Nanobody variants against Deinococcus radiodurans 5-hydroxyisourate hydrolase

The target is 5-hydroxyisourate hydrolase from Deinococcus radiodurans, an enzyme of uric acid breakdown. The site covers several strands and neighbouring loops, including a loop near the N terminus and the C-terminal tail.

Target sequence: MSGHPGLTTHVLDTARGKPAAGVRVQLCRVTGDTRTPVTEAVTNSDGRTDAPLIERGSLKQGTYELTFHVADYFKGFVAAADPPFLDVVTLRFTVGDTSGHYHVPLVMTPWSYSTYRGS

Starting nanobody sequence: QLQLQESGPGLVKPSETLSLTCTVSGGSSDPSYIIYGWIRQPPGKGLEWIGDIYNSGRTYYNPSLENRVTISVDTSKNQFSLKLSSVTAADTAVYYCARADIDYDSDDATIVRGQGTLVTVSS

The predicted pose of the binder on its target:
């Protein structure tokens, strides 16, 4: 099906019970010690990006890092630490099957996070 | 339509335990993963995260409150609860429950927060 995006994300703010709008995310491809930028986005009102981070036809095998700017998002939030406990969250993962959908989301508070592979 | 309703006493005396229940209704899907949360808003201030419990039973609490907080789930009653011990006037706030439903089989995830209930700590 032509509607299968290659790589996507979704950010939920469980500390405030809502999707996390306005999170800066950065995706890099990792080759040895080199990190090559792939895309950058800011999450929308639903906590998603308006376009996939990688379109289906552009997904390549390899190692990736997806970085979420968590501390910037929680700046000024009363439950957040000063200095912040979580600064950025970087998820390092591999893509083997380029025909699939890789959904790499983040569920977060100022003090914790989790991820899972969705599709 | 997942719906959440907070319930419990609106007035609690200092040094006692604040106890709230969130009743869950609606929603027909069987999510892969559920996160139940409690959040509060003191008068004139922003939202303050209290803590979460996952359907696995694992808990994460705001460190500033963790010594006084217990969150639990009763799936047989479609309820989850908050206990906050040794309250003071600083614990006066509107308390909200929240639930996030996550489905590993899709990119579909939802998060809902209740309407909130005012709890006043006063002698």
């Amino acid at each position: 099906m032509s509607g299968h995006p290659g790589l996507t994300t979704h950010v939920l703010d469980t500390a405030r019970g809502k999707p996390a709008a306005g999170v800066r995310v950065q995706l890099c491809r990792v080759t040895g010690d080199t990190r090559t930028p792939v895309t950058e986005a800011v999450t929308n009102s639903d906590g998603r990006t308006d376009a996939p981070l990688i379109e289906r036809g552009s997904l390549k095998q390899g190692t990736y890092e997806l970085t979420f700017h968590v501390a910037d998002y929680f700046k000024g939030f009363v439950a957040a630490a000063d200095p912040p406990f979580l600064d950025v969250v970087t998820l390092r993962f591999t893509v083997g099957d380029t025909s699939g959908h890789y959904h790499v989301p983040l569920v977060m508070t100022p003090w914790s996070y989790s991820t899972y592979r969705g599709s | 339509q997942l719906q959440l309703q907070e319930s419990g006493p609106g007035l609690v005396k200092p040094s006692e335990t604040l106890s709230l229940t969130c009743t869950v209704s609606g929603g027909s899907s069987d999510p892969s993963y559920i996160i139940y949360g409690w959040i509060r808003q003191p008068p004139g201030k922003g939202l303050e995260w209290i803590g979460d419990i996952y359907n696995s039973g694992r808990t994460y609490y705001n460190p500033s409150l963790e010594n006084r907080v217990t969150i639990s789930v009763d799936t047989s009653k479609n309820q989850f609860s908050l206990k906050l011990s040794s309250v003071t006037a600083a614990d006066t706030a509107v308390y909200y429950c929240a639930r996030a439903d996550i489905d590993y089989d899709s990119d579909d995830a939802t998060i809902v927060r209740g309407q909130g209930t005012l709890v006043t700590v006063s002698s």

All structures and binding outcomes here are computed, and none is measured. Numbering is sequential along each chain and follows no antibody scheme. Each design is compared with its parent, the best design up to that point.

In the starting model, the binder's framework residues Ile39, Leu47 and Trp49 cover target Ala15 and Arg16, with Trp49 also reaching target Trp111. Asp52 in CDR2 hydrogen-bonds to target Thr14. In CDR3, Ile102 and Tyr104 rest on target Tyr116, Asp107 pairs with target Arg48, and Ile111 lies along target Thr14, Gly17, Lys18 and Pro19.

The first design, D52K with D107Q, is predicted to bind far worse than the start. Binder Asp52 had bonded to target Thr14, while Asp107 had formed a salt bridge with target Arg48 beside His101 and His103. Reversing one charge and removing the other may disrupt both areas, but the variant cannot be placed reliably, so its contacts are unknown.

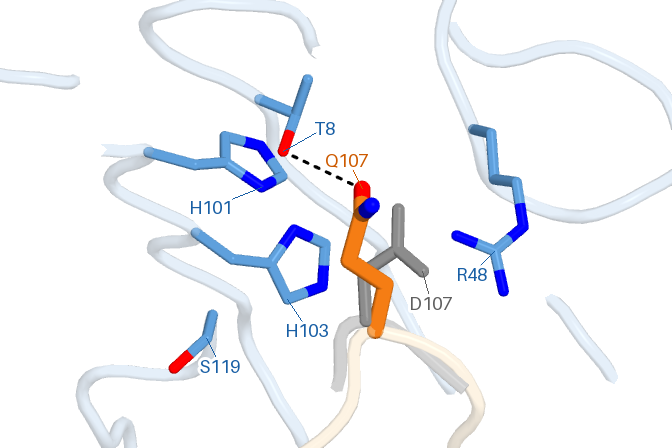
Binder D107Q near target Arg48, His101 and His103, with the old side chain gray, the new one orange and target residues blue. Throughout, dashed lines are the polar contacts of just the one model drawn; the text follows the consensus of the predictions, so the two can differ.

S106Y with A109W is inferior by the score. Both small CDR3 residues only graze the target in the parent. The new Tyr106 lies against target Pro5, His101 and His103, while Trp109 hydrogen-bonds to target His10 and meets Leu12, Pro19 and Arg48. Binder Tyr104 loses its contact with target Tyr116, suggesting that the rings fit at some cost to the rest of the loop.

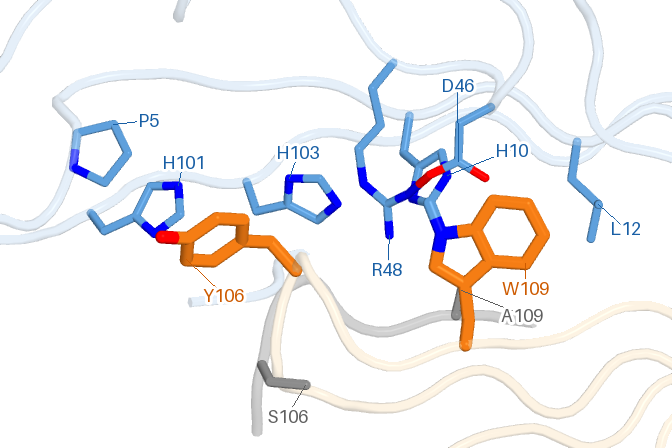
Binder A109W and S106Y with target Pro5, His10, Leu12, Arg48, His101 and His103.

The combination of I35F, D52E and D105Y is predicted to bind worse. In CDR1, Phe35 retains the isoleucine's contact with target Thr14 but gives up Val107. Binder Glu52 still bonds to target Thr14, and binder position 105 stays peripheral. Larger side chains may crowd the area around that threonine.

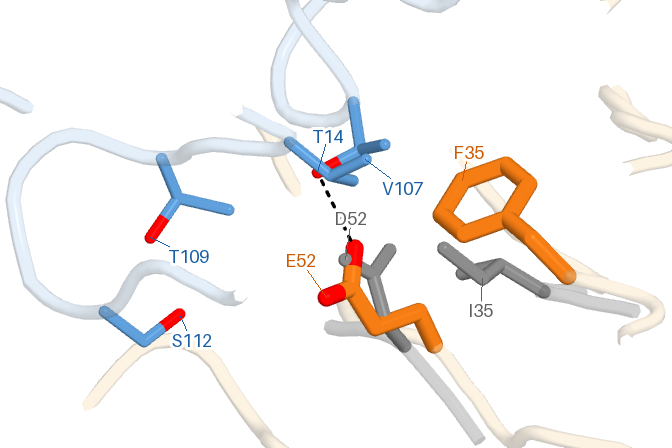
Binder D52E and I35F with target Thr14, Val107, Thr109 and Ser112.

I102V with I111R is far inferior by the score. The parent's Ile102 touches target Tyr116, and its Ile111 sits against the target stretch from Thr14 to Pro19. The variant has no dependable modelled position. A long, charged arginine plausibly suits the latter spot poorly, although the shorter valine may also contribute.

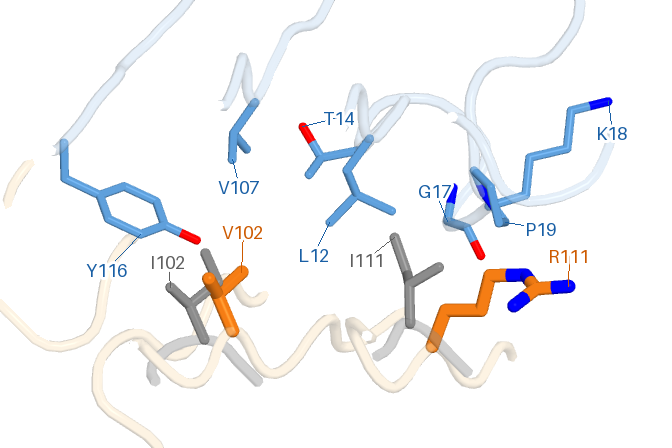
Binder I111R and I102V with target Thr14, Gly17, Lys18, Pro19 and Tyr116.

Together, S106T, D108N and A109Y give worse predicted binding. Binder Thr106 makes no lasting contact, and Asn108 only skims target Arg48, as the aspartate did. Binder Tyr109 reaches much further than alanine, meeting target His10, Leu12, Pro19 and Arg48 and hydrogen-bonding to Asp46. Meanwhile binder Asp107 leaves target His101, so a ring at 109 may again disturb its neighbours.

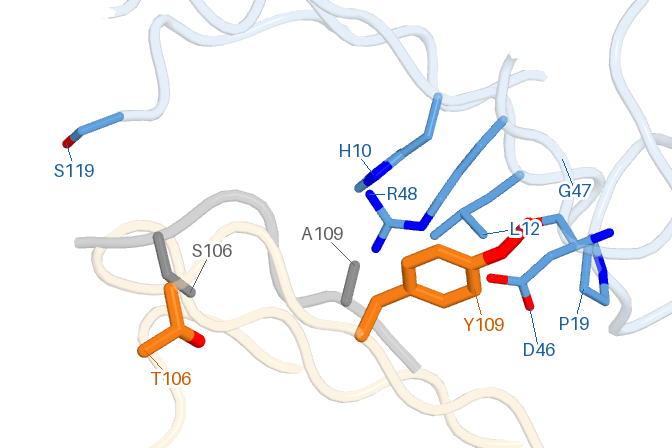
Binder A109Y and S106T with target His10, Leu12, Pro19, Asp46 and Arg48.

A design carrying I102W, D108V and V112L is inferior to the parent by the score. Binder Trp102 keeps target Tyr116 and adds Val107, while binder positions 108 and 112 remain at the margin. Binder Ile35 loses target Thr14, perhaps because the bulky indole shifts the fit, but the contacts do not single out a cause.

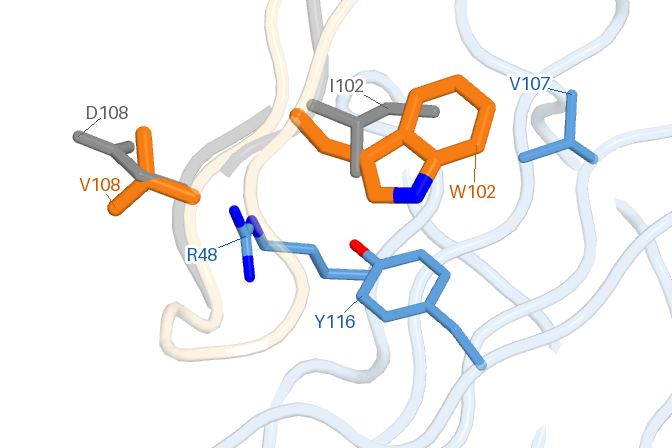
Binder I102W and D108V with target Arg48, Val107 and Tyr116.

With I35Q and I111T, the nanobody is predicted to bind far worse. Both isoleucines had supplied nonpolar surface around target Thr14, and both replacements are polar. Losing that surface is a reasonable explanation, though the new pose is too uncertain to interpret.

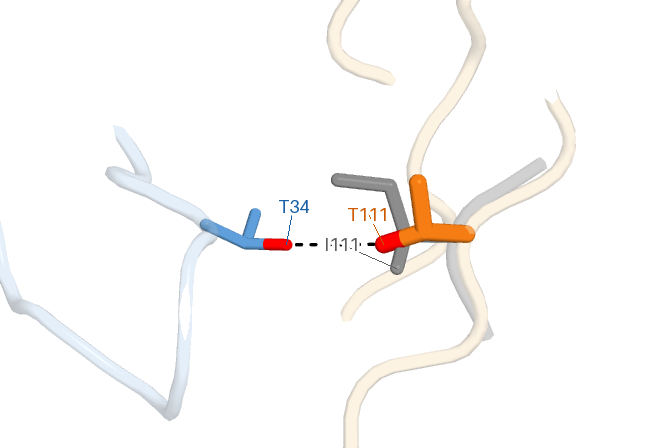
Binder I111T with target Thr34, the old binder being laid onto the new pose.

Y54H, D105W and I111M leave the score about level. Binder His54, like the tyrosine, only brushes target Ser114. Binder Trp105 gains packing and a backbone hydrogen bond with target Arg117, while Met111 keeps target Thr14 and Gly17 and trades Lys18 and Pro19 for Leu12. Binder Ile35 and Asp52 both lose target Thr14, so gains and losses may cancel.

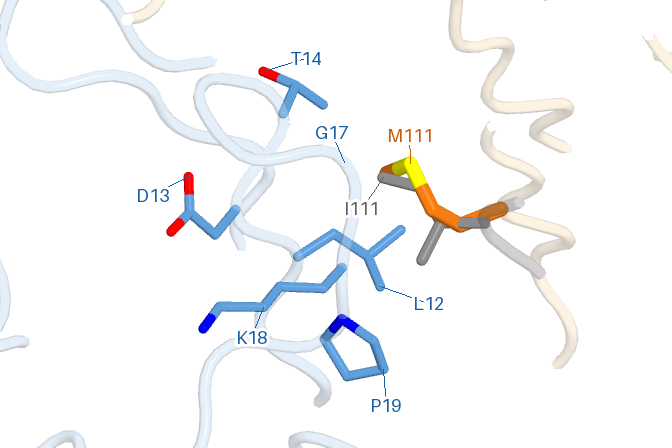
Binder I111M with target Leu12, Thr14, Gly17, Lys18 and Pro19.

I102F with D108Y is predicted to bind about as well as the parent. Binder Phe102 extends from target Tyr116 to Leu12 and Val107, while Tyr108 hardly engages. As with tryptophan at 102, binder Ile35 loses target Thr14, which may offset the added packing. The starting sequence remains the parent.

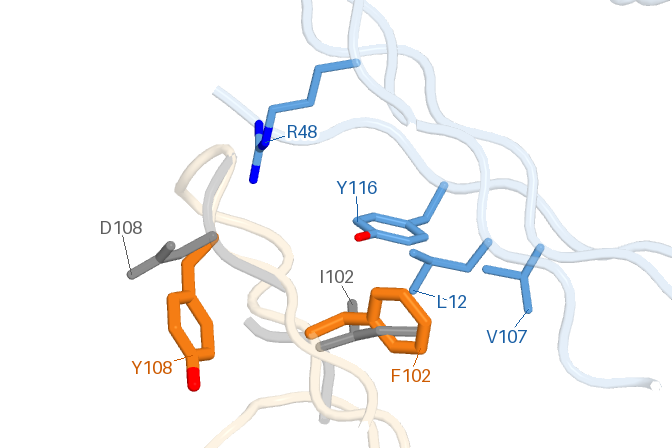
Binder I102F and D108Y with target Leu12, Arg48, Val107 and Tyr116.

Y104V with D105S is superior by the score. Binder Val104 maintains the tyrosine's contact with target Tyr116, and Ser105 stays loosely beside target Ser119. Elsewhere, binder Tyr54 gains a hydrogen bond to target Ser114, and binder Asn62 meets target Trp111. A less bulky, uncharged segment may settle more easily beside the target's tail. Both substitutions are carried forward.

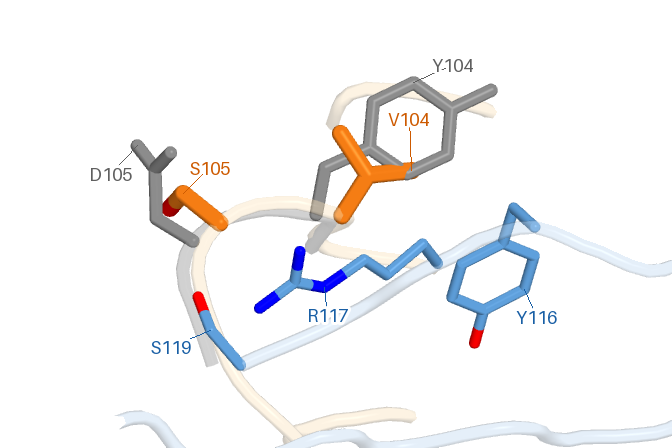
Binder Y104V and D105S with target Tyr116, Arg117 and Ser119.

On this parent, S105T, A109D and I111T are predicted to make binding worse. Binder Thr105 remains peripheral, and Asp109 forms hydrogen bonds to target His10, His103 and Tyr116 that alanine could not. Binder Thr111 retains target Gly17, Lys18 and Pro19 but loses Leu12 and Thr14. The new bonds may not repay the lost nonpolar packing or the cost of taking a carboxylate out of water.

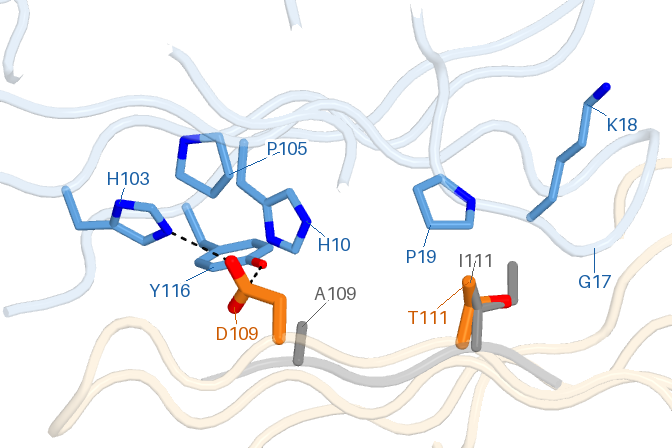
Binder I111T and A109D with target His10, Gly17, Lys18, Pro19, His103 and Tyr116.

The design with Y33I and T110I is predicted to bind better and becomes the parent. In CDR1, Ile33 just reaches target Tyr116, where the tyrosine had no stable contact. Binder position 110 has no consistent target contact before or after. The contacts do not explain the gain, which might arise from the loops' own shape.

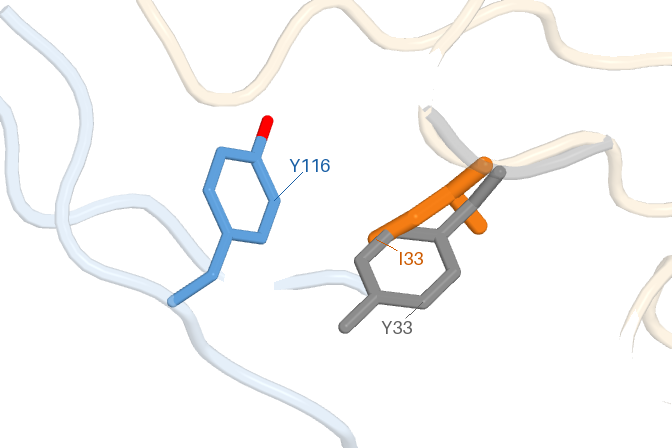
Binder Y33I with target Tyr116.

I33L, V104E and S105D make little difference to the score and are not kept. Binder Leu33 stays at the edge of target Tyr116, Glu104 rests on that ring as valine did, and Asp105 gains a hydrogen bond to target Ser119 through its backbone. Position 104 seems able to make its contact with quite different side chains.

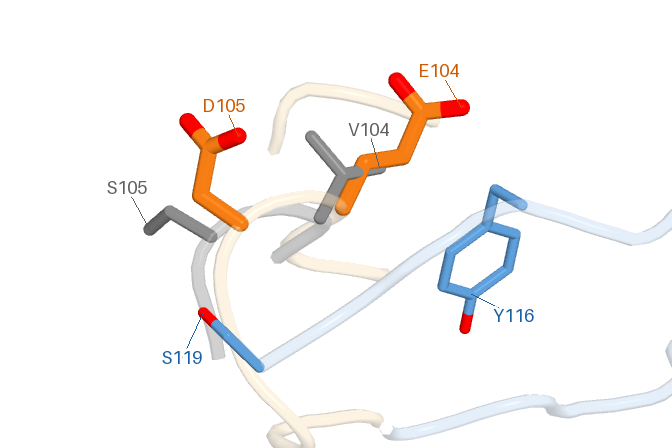
Binder V104E and S105D with target Tyr116 and Ser119.

By the score, A100T with I102W is far inferior. Binder Thr100, like alanine, makes only glancing contact near target Leu12. Binder Trp102 spreads beyond target Tyr116 onto Leu12, Pro105, Leu106 and Val107, but binder Ile35, Asp107 and Ile111 lose target Thr14, His101 and Leu12, respectively. Both Trp102 designs fall behind their parents, which suggests excess bulk, although neither isolates it.

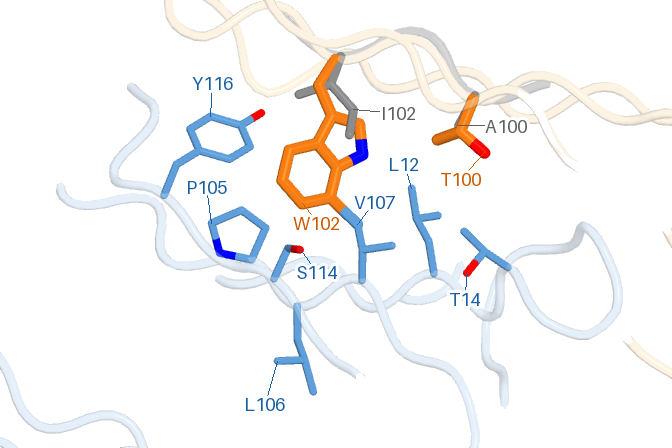
Binder I102W and A100T with target Leu12, Thr14, Pro105, Leu106, Val107 and Tyr116.

Y60D, A100L and D107S together are superior by the score. Binder Leu100 packs against target Leu12 and Val107, a nonpolar patch that alanine scarcely reached. In CDR2, Asp60 engages target Ser112 more fully than the parent's tyrosine, and Arg58 gains a hydrogen bond to the backbone of target Tyr113. Binder Ser107 loses target His101 but keeps His103 and its own backbone bond to target Arg48. Filling the patch is a plausible benefit, but the credit belongs to the set, and all three substitutions are kept.

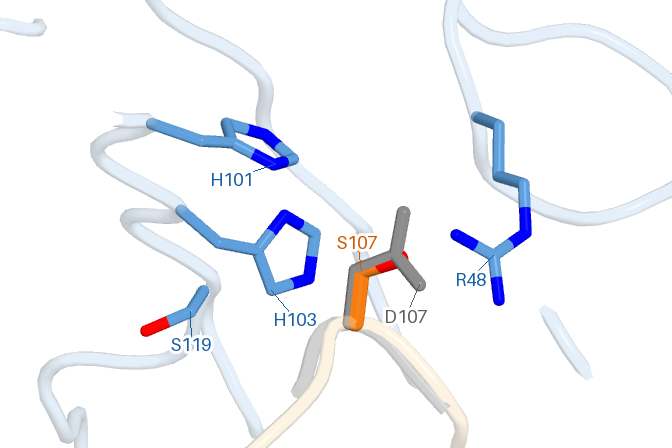
Binder D107S with target Arg48, His101, His103 and Ser119.

D60I with S105D is predicted to bind worse. Binder Ile60 still touches target Ser112, but binder Arg58 loses its bond to target Tyr113, so the aspartate may have helped orient the arginine. Binder Asp105 remains marginal, while backbone bonding to target Ser119 moves from binder Ser106 to Val104.

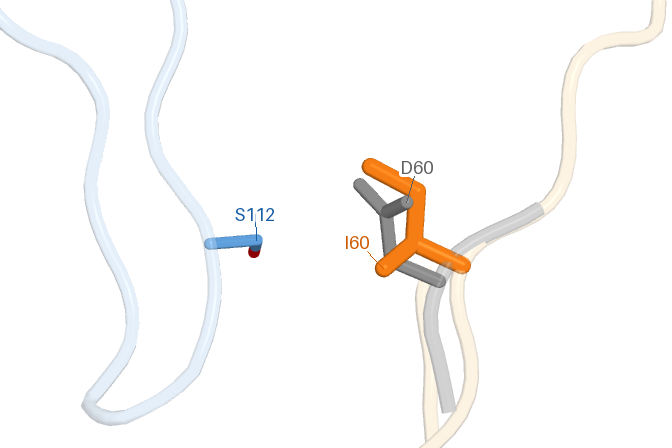
Binder D60I with target Ser112.

The best design overall carries Y33I, Y60D, A100L, Y104V, D105S, D107S and T110I. It is predicted to bind far better than the start, and its interface is modelled with confidence.

Final nanobody sequence: QLQLQESGPGLVKPSETLSLTCTVSGGSSDPSIIIYGWIRQPPGKGLEWIGDIYNSGRTDYNPSLENRVTISVDTSKNQFSLKLSSVTAADTAVYYCARLDIDVSSSDAIIVRGQGTLVTVSS

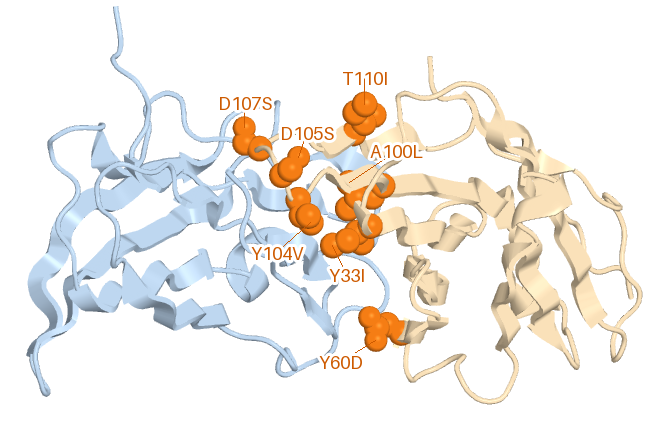
The whole final complex, with the target pale blue, the binder pale orange and side chains that differ from the start as orange spheres.

The predictions favor medium-sized nonpolar side chains at the centre of this interface: binder Leu100 on target Leu12 and Val107, binder Ile102 and Val104 on target Tyr116, and binder Ile111 along the target stretch from Leu12 to Pro19. Phenylalanine at 102, glutamate at 104 and methionine at 111 appear tolerated in the combinations tried. The framework contributes too, with Ile39, Leu47 and Trp49 together covering target Ala15, Arg16 and Trp111.

Around this centre, the favored design places polar groups from CDR2: Asp52 at target Thr14, Tyr54 at target Ser114, Arg58 at target Tyr113 and Asp60 at target Ser112. Serines suffice at binder positions 105 to 107, a segment whose backbone bonds to target Ser119 and Arg48. Since substitutions always come in groups, the cautions are inferences: the predictions disfavor polar or charged residues at binder 111, tryptophan at 102, aromatic rings or aspartate at 109, and the tested replacements of Ile35 and Asp52. Extra contacts alone are a poor guide to better predicted binding at this site.